Target: nitroreductase TM1586 domain-containing protein from Lachnospiraceae (possibly a single domain of it).

Target sequence: MVFSKKIYLSPDIKKDYRKYMRSLKMNKSGFLLYLVVFLEGENSLSLVHNSIFLNNYRKSDALIVGLALGKKAGINLIGNIVEDTYKKRNDFEYYSFFKSEEA

Starting nanobody (VHH), numbered sequentially along the chain: QVQLQESGGGLVQAGGSLRLSCAASGRTDGIIVMGWFRQAPGKEREFVATINWGGSFTYYTDSVKGRFTISRDNAKNTVYLQMNSLKPDDTAVYYCAANRNFPAGIGFSRGYGYWGQGTQVTVSS

Co-folded model of the target and the binder:
């Protein structure tokens, strides 16, 4: 389970970030917690509920790039990531965006 | 499974306007991105526009910027392409596309897993 140093957070997650990080590290499902993950093999951003992530992606090389409460907030985070990647890089290379020197 | 159905194509004079619609049905709850591609006779399918499902990000190929607008109606699971100032070079079959992930290759057909059957747009001079 790998977290980006440039992780995107919905506003309600920012308030209690350490709570949600601890919950994930302890494999606690619950809450309306969604993860934005970068899937290296598909070269794409995916939105995954934390319970599905623990079952399907836990052993994979998925990079966690965002945390959101609720699906709508997660979709909005994906939009922000895509826009920021394009503004900074003039492309859609999310891996390079998150693995830059500052990340 | 997701089904996409385009509508709104037809014959229009150069300088005219059309609005295409793409209705998504089936298991749409996981769709993250939708877009439009077009294919003219003898050419490869090319990217036109894309929108994330939340509506916060849109992206257009250069040749349609300022003339085409992609938008969505969440209540109807429908994406629209408003096409203004149409040119004969816009003549093509227009395809709606969708995906459950947001691909790096948003400008490439391989980035989208679901496709409509297409709607013909013909722009006469």

All structures and outcomes here were computed, and none was measured in an experiment.

## Variant 1

Where the binder was changed from S to I at position 56 and N to K at position 101, its predicted affinity climbed. In CDR2, S56 had only grazed the target, whereas I56 rested against target N76 and G79. In CDR3, N101 had hydrogen-bonded to target E42 and S46, while the positively charged K101 formed a salt bridge with E42. Either change could have helped, and the variant became the current lead.

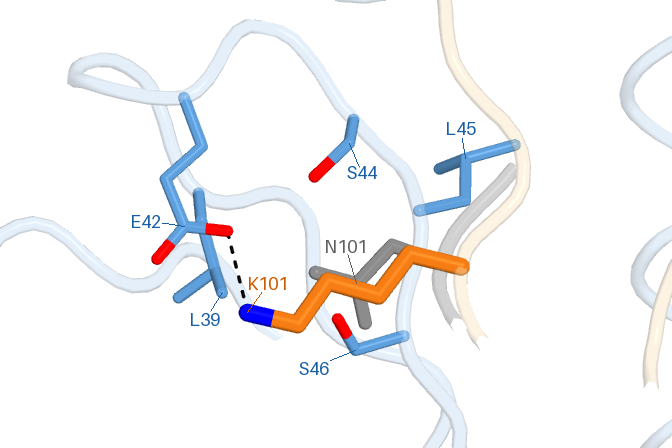
N to K at position 101 near target E42 and S46, with the old side chain gray, the new one orange and target residues blue. In every panel, a dashed line is a polar contact in that particular model; the text counts only contacts that most of the models share.

## Variant 2

Carrying Y to Q at position 59, K to D at 101 and A to N at 104, the binder was expected to attach far less firmly. It could not be placed reliably, so its new contacts were unknown. Q59 removed the ring that lay against target Y86 and F92, and D101 probably put a negative charge beside target E42. The lead was kept.

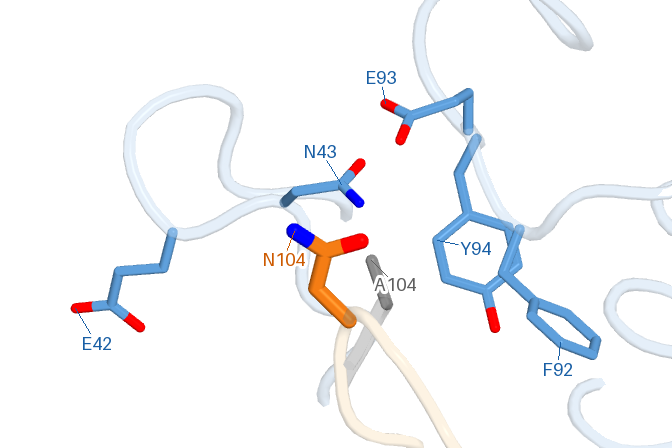
A to N at position 104, with target N43, F92 and Y94.

## Variant 3

F to W at position 57, Y to N at 59 and F to V at 102 versus the current lead, in predicted binding: a large advantage to the lead. No dependable complex emerged. The binder's F57 and Y59 had together covered target V82, Y86 and F92, and F102 had met target I78 and V82. Altering all these rings at once obscured which mattered.

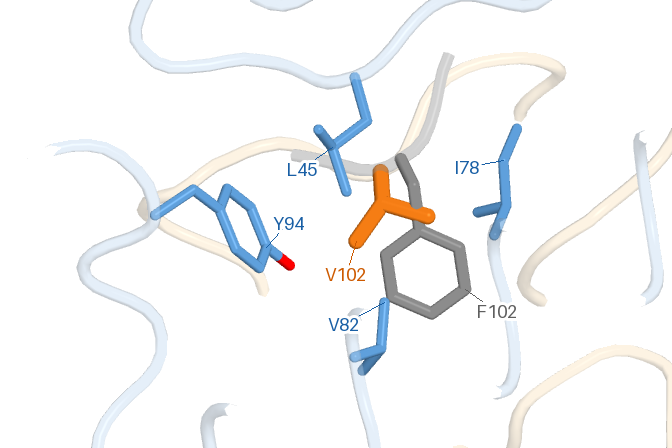
F to V at position 102, with target L45, I78, V82 and Y94.

## Variant 4

The computed read on W to L at position 53, I to G at 56, F to V at 102 and A to S at 104 was a probable gain in affinity. V102 kept the backbone hydrogen bond with target L45 and the contact with I78, trading V82 for Y94. S104 kept its backbone pairing with target N43 and added further hydrogen bonds to it, as a small hydroxyl side chain can.

L53 and G56 gave up most of their predecessors' contact, while the binder's I32 reached target I75 and its F57 reached target Y86. Binder D29 and N52 lost hydrogen bonds to target K71 and I75, respectively. A better CDR3 fit may have outweighed the losses. This variant became the current lead.

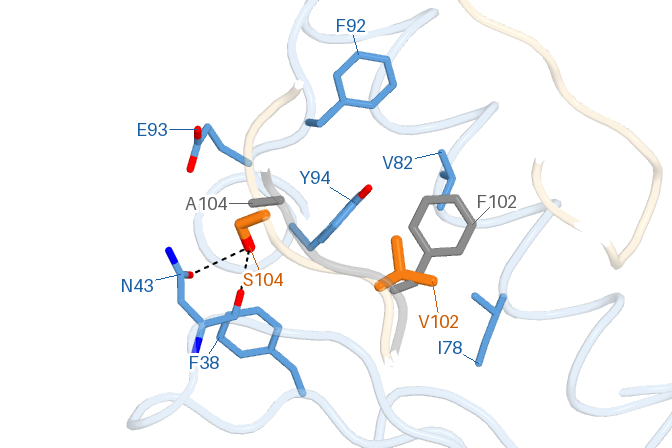
F to V at position 102 and A to S at 104, with target N43, I78 and Y94.

## Variant 5

I to Y at position 32, F to L at 57 and G to Y at 105 were modelled together, and the verdict was a large loss. The binding mode was unresolved. In the lead, I32 of CDR1 sat against target I75 and I78, and G105 shared a backbone hydrogen bond with target F92. Tyrosine may have crowded either site. The lead stayed.

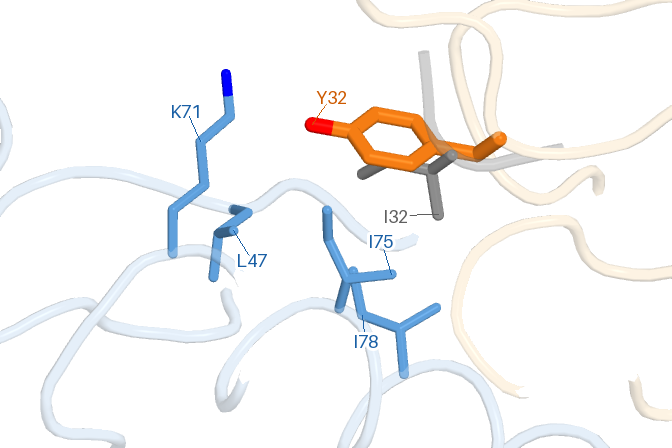
I to Y at position 32, with target L47, I75 and I78.

## Variant 6

The variant with F to Y at position 57, Y to H at 59, P to I at 103 and S to T at 104 was predicted to bind far less strongly, and was dropped. Its placement was uncertain. Even the conservative mutations altered close contacts: Y57 added a hydroxyl to the ring facing target V82 and F92, and T104 added a methyl beside target N43.

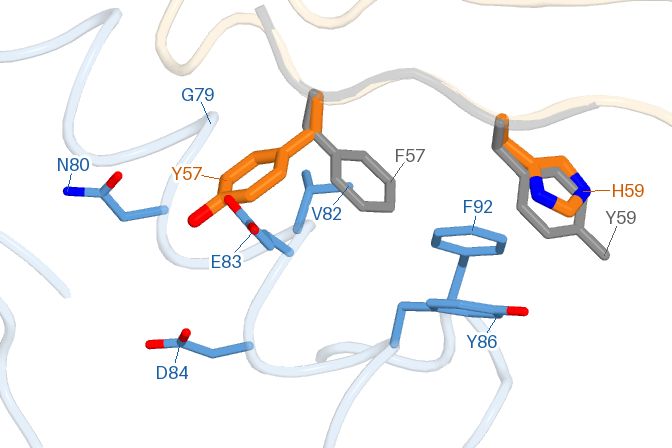
F to Y at position 57 and Y to H at 59, laid onto the earlier design's pose, with target V82, Y86 and F92.

## Variant 7

Where N to V at position 52, K to N at 101 and V to E at 102 were made, predicted affinity fell steeply. V52 only brushed target V82, and N101 hydrogen-bonded to target S46 but lost the E42 salt bridge. E102 gained a hydrogen bond to target Y94, yet sat among the nonpolar L45, I78 and V82, where burying a charge was probably costly. The lead was retained.

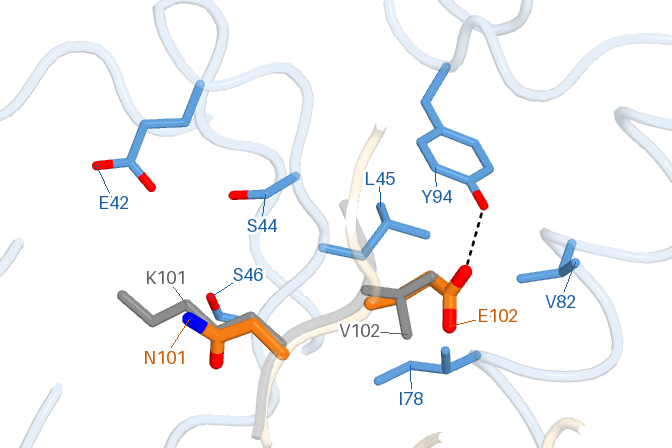
V to E at position 102 and K to N at 101, with target E42, S46, I78 and Y94.

## Variant 8

Carrying G to R at position 54, Y to W at 59, P to V at 103 and G to L at 105, the binder was predicted to attach far less firmly. It also docked differently. W59 left target Y86 and F92 for a patch including V37, L39 and F53, while R54 met target E42 and L105 met target L47. These contacts suggested that the original fit had been disrupted, and the lead stood.

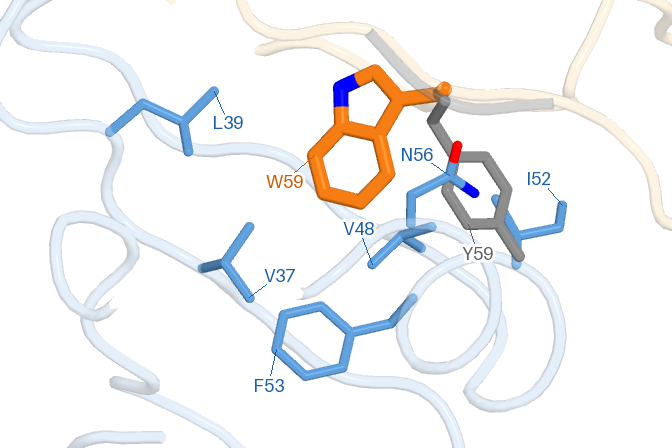
Y to W at position 59, with the old binder laid onto the new pose, near target V37, L39, V48 and F53.

## Variant 9

I to W at position 32 and F to I at 57 versus the current lead: predicted binding heavily favored the lead. No trustworthy arrangement was found. W32 may have been too bulky beside target I75 and I78, and the branched I57 may have failed to span the surface from target V82 to F92 as the flat ring had.

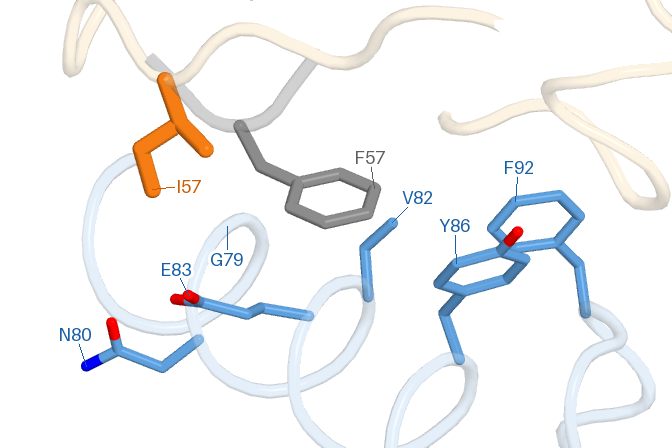
F to I at position 57, with target V82, E83, Y86 and F92.

## Variant 10

For G to Q at position 54, G to Y at 55, S to Y at 104 and I to V at 106, the computed read was a probable large loss in affinity. The complex was poorly defined. Y104 replaced the small serine bonded to target N43, V106 shortened a side chain touching target F92, and CDR2 lost glycines lying close to target N76. The lead remained.

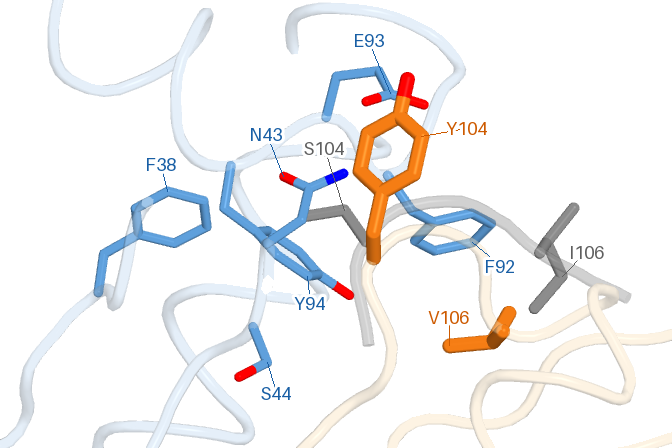
S to Y at position 104 and I to V at 106, laid onto the earlier design's pose, with target N43, F92 and Y94.

## Variant 11

F to L at position 57 and K to Q at 101 were modelled, with a verdict of a large loss. L57 kept target E83 but no longer reached V82, Y86 or F92. Q101 hydrogen-bonded to target E42, S44 and S46 but could not form a salt bridge. The neutral bonds apparently did not make up for the missing ring and charge, and the lead was unchanged.

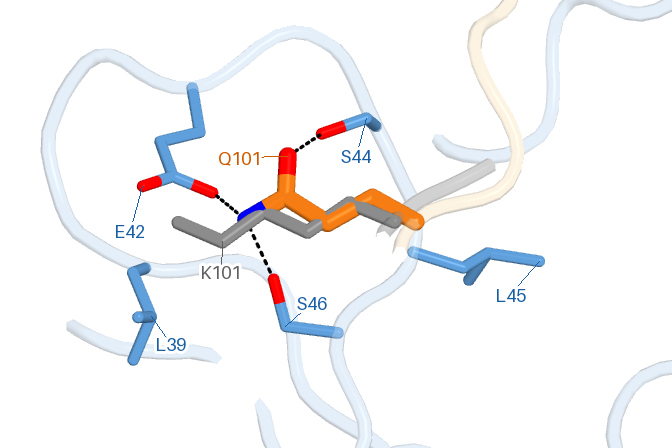
K to Q at position 101, with target E42, S44 and S46.

## Variant 12

The variant with I to D at position 32, G to T at 55, K to T at 101 and I to Y at 106 was expected to bind far more weakly, and was set aside. No reliable structure showed why. D32 would have brought a charge to the hydrophobic target I75 and I78, while T101 removed the charge that paired with target E42.

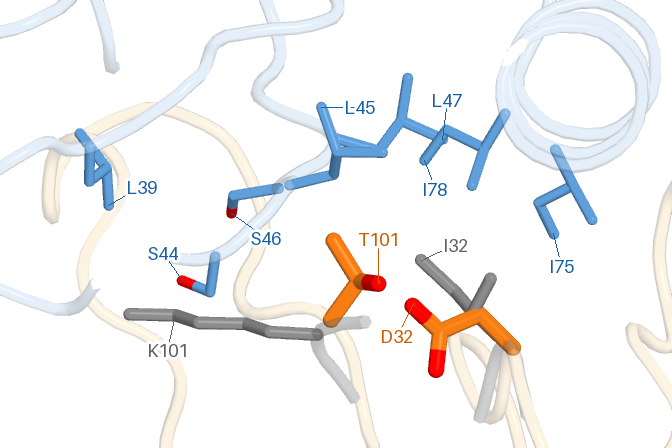
K to T at position 101 and I to D at 32, laid onto the earlier design's pose, with target S46, I75 and I78.

## Variant 13

With R to T at position 100, K to N at 101, V to E at 102 and I to F at 106, predicted affinity dropped sharply. The binder's position was left in doubt. R100 had made no lasting target contact, but N101 and E102 repeated mutations from variant 7, so the lost salt bridge and a buried acid were again plausible causes. The lead held.

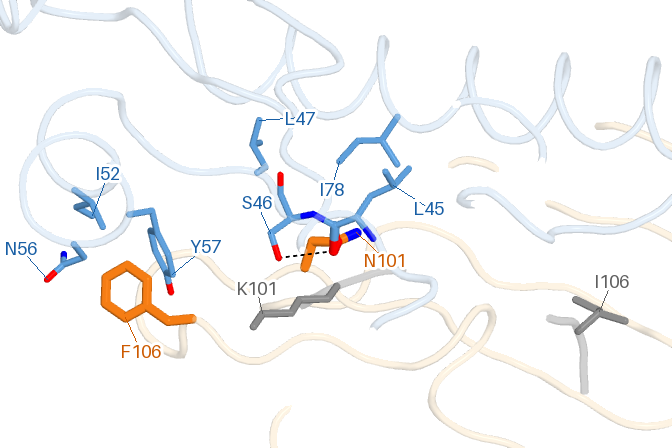
K to N at position 101 and I to F at 106, with target L45, S46, L47 and I78.

## Variant 14

Carrying N to S at position 52, L to R at 53 and G to Q at 105, the binder was expected to attach much less firmly. R53 leaned on target I75, but S52 lost target V82 and Q105 lost the backbone bond with target F92. The binder's I32 and F57 also came away from target I75 and Y86, respectively, suggesting a wider shift. The lead was kept.

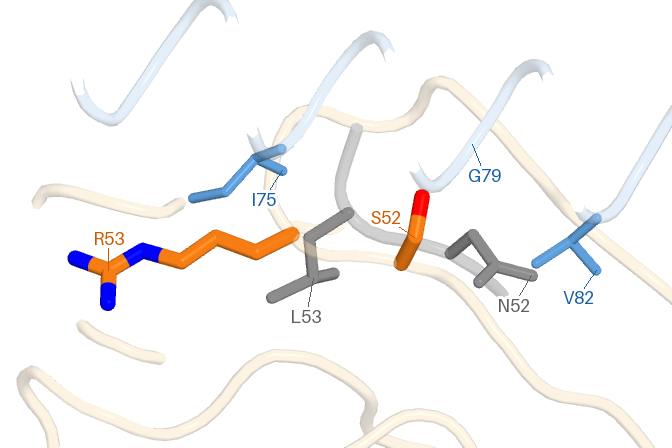
N to S at position 52 and L to R at 53, with target I75, G79 and V82.

## Variant 15

N to Y at position 52, P to G at 103, G to T at 105 and I to L at 106 versus the current lead, in modelled binding: a large advantage to the lead. Y52 lay against target G79 and V82, and L106 still touched target F92. However, T105 lost the backbone bond with F92, and S104 lost its backbone pairing with target N43. Replacing a rigid proline and a flexible glycine may have reshaped CDR3.

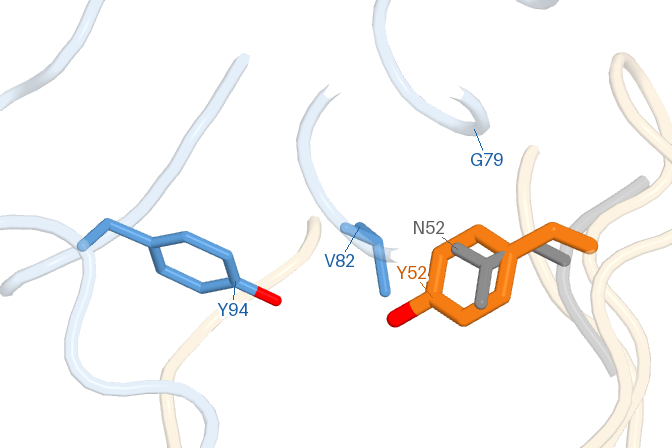
N to Y at position 52, with target G79, V82 and Y94.

## Variant 16

The computed read on K to G at position 101 and V to F at 102 was a probable steep loss in affinity. The complex could not be modelled with confidence. F102 had been tolerated in earlier leads, which pointed toward G101: it removed the salt bridge to target E42 and may have loosened the loop. The lead stayed.

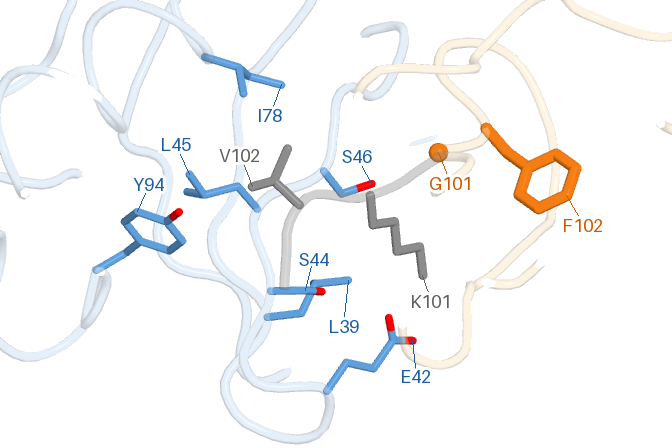
V to F at position 102 and K to G at 101, laid onto the earlier design's pose, with target E42, L45 and I78.

## Variant 17

G to S at position 54 and G to Y at 55 were modelled, and the verdict was a large loss. No convincing placement resulted. G54 had skimmed target I75, N76 and G79, and the backbone of G55 had hydrogen-bonded to N76. This CDR2 turn may have needed glycine's small size or unusual backbone angles. The lead stood.

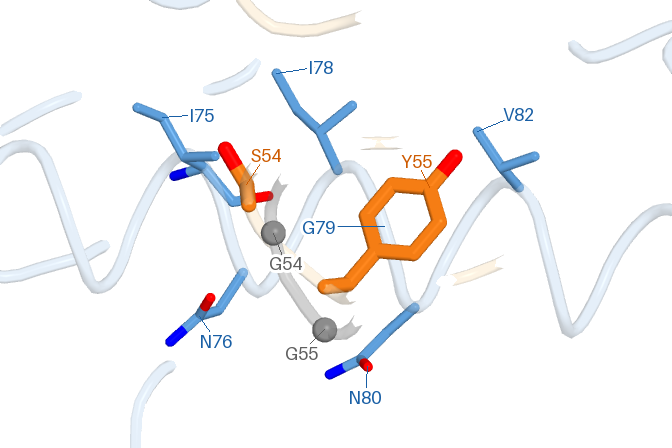
G to Y at position 55 and G to S at 54, laid onto the earlier design's pose, with target I75, N76 and G79.

## Variant 18

The variant with D to W at position 29, Y to W at 59, K to Y at 101 and G to H at 105 was predicted to bind far less strongly, and was discarded. Its contacts could not be established. It removed the charges that linked binder D29 to target K71 and binder K101 to target E42, and altered residues meeting target F92.

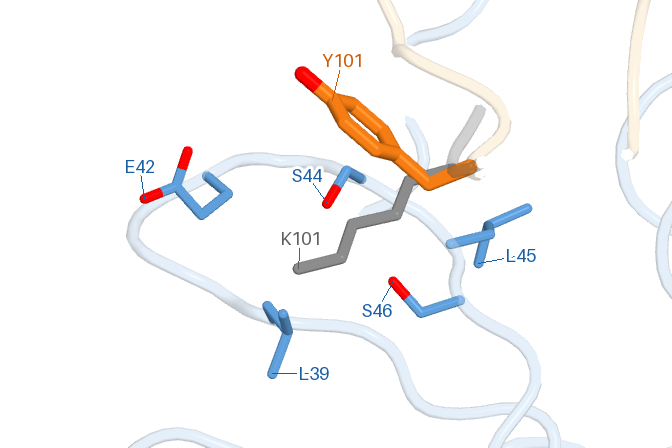
K to Y at position 101, with target L39, E42 and S46.

## Variant 19

Where N to I at position 52, G to L at 107 and S to P at 109 were made, predicted affinity rose. I52 settled against target G79 instead of V82. L107 joined I106 on target F92, giving that ring a nonpolar partner where glycine had offered nothing. Position 109 stayed off the target, though proline may have stiffened CDR3.

The binder's D29 and G54 gained backbone hydrogen bonds to target K71 and N76, respectively, while its F57 lost target Y86 and its Y59 lost target F92. No mutation could be credited alone. The variant became the current lead.

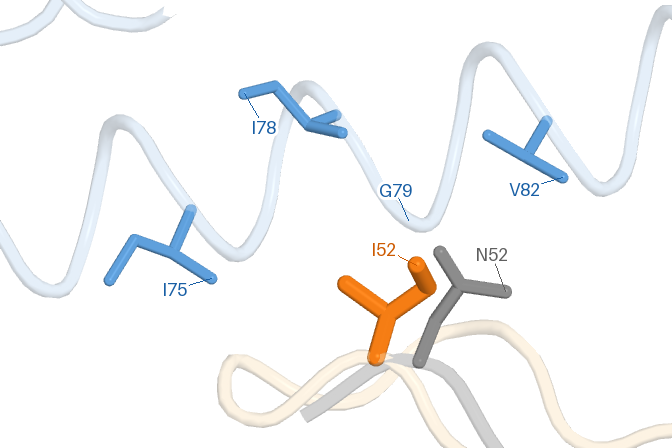
N to I at position 52, with target I75, I78, G79 and V82.

## Overall best design

Variant 19, which built on variants 1 and 4, was the best design. It was predicted to bind far better than the starting nanobody, with a confidently modelled interface.

Final sequence: QVQLQESGGGLVQAGGSLRLSCAASGRTDGIIVMGWFRQAPGKEREFVATIILGGGFTYYTDSVKGRFTISRDNAKNTVYLQMNSLKPDDTAVYYCAANRKVPSGILFPRGYGYWGQGTQVTVSS

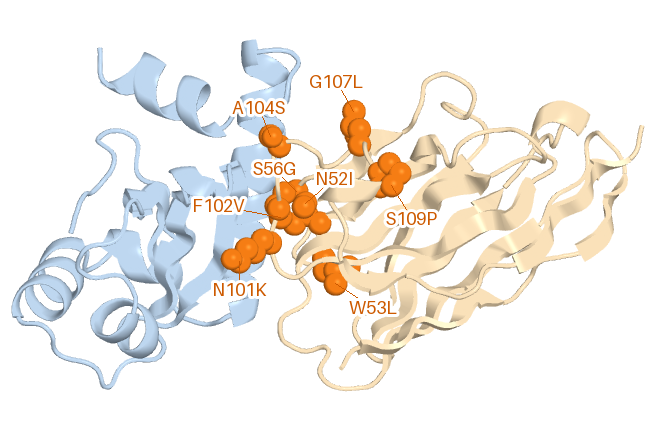
The whole final complex, with the target pale blue, the binder pale orange and side chains that differ from the start as orange spheres.

## What the predictions favored

Mutations always came in groups, so preferences at single positions were inferences. Along the target strands, the predictions favored backbone pairing from binder positions 102 and 104 to target L45 and N43. They also favored a positive K101 beside target E42, a nonpolar residue such as V102 against target I78, and a small S104 able to hydrogen-bond to N43.

On the target helices and nearby F92, they favored aliphatic I32 against I75 and I78, I52 over G79, and the ring of F57 across V82, E83 and F92. Binder Y59 suited target Y86, binder I106 and L107 covered target F92, and binder D29 complemented target K71.

The predictions disfavored variants that removed the charge at binder position 101, put an acid at 32 or 102, enlarged 32 or 104, or replaced F57, Y59, P103 or I106. Every variant that replaced G54, G55 or G105 also fared far worse, so the safer modelled choice was to keep those glycines and add nonpolar contact around them.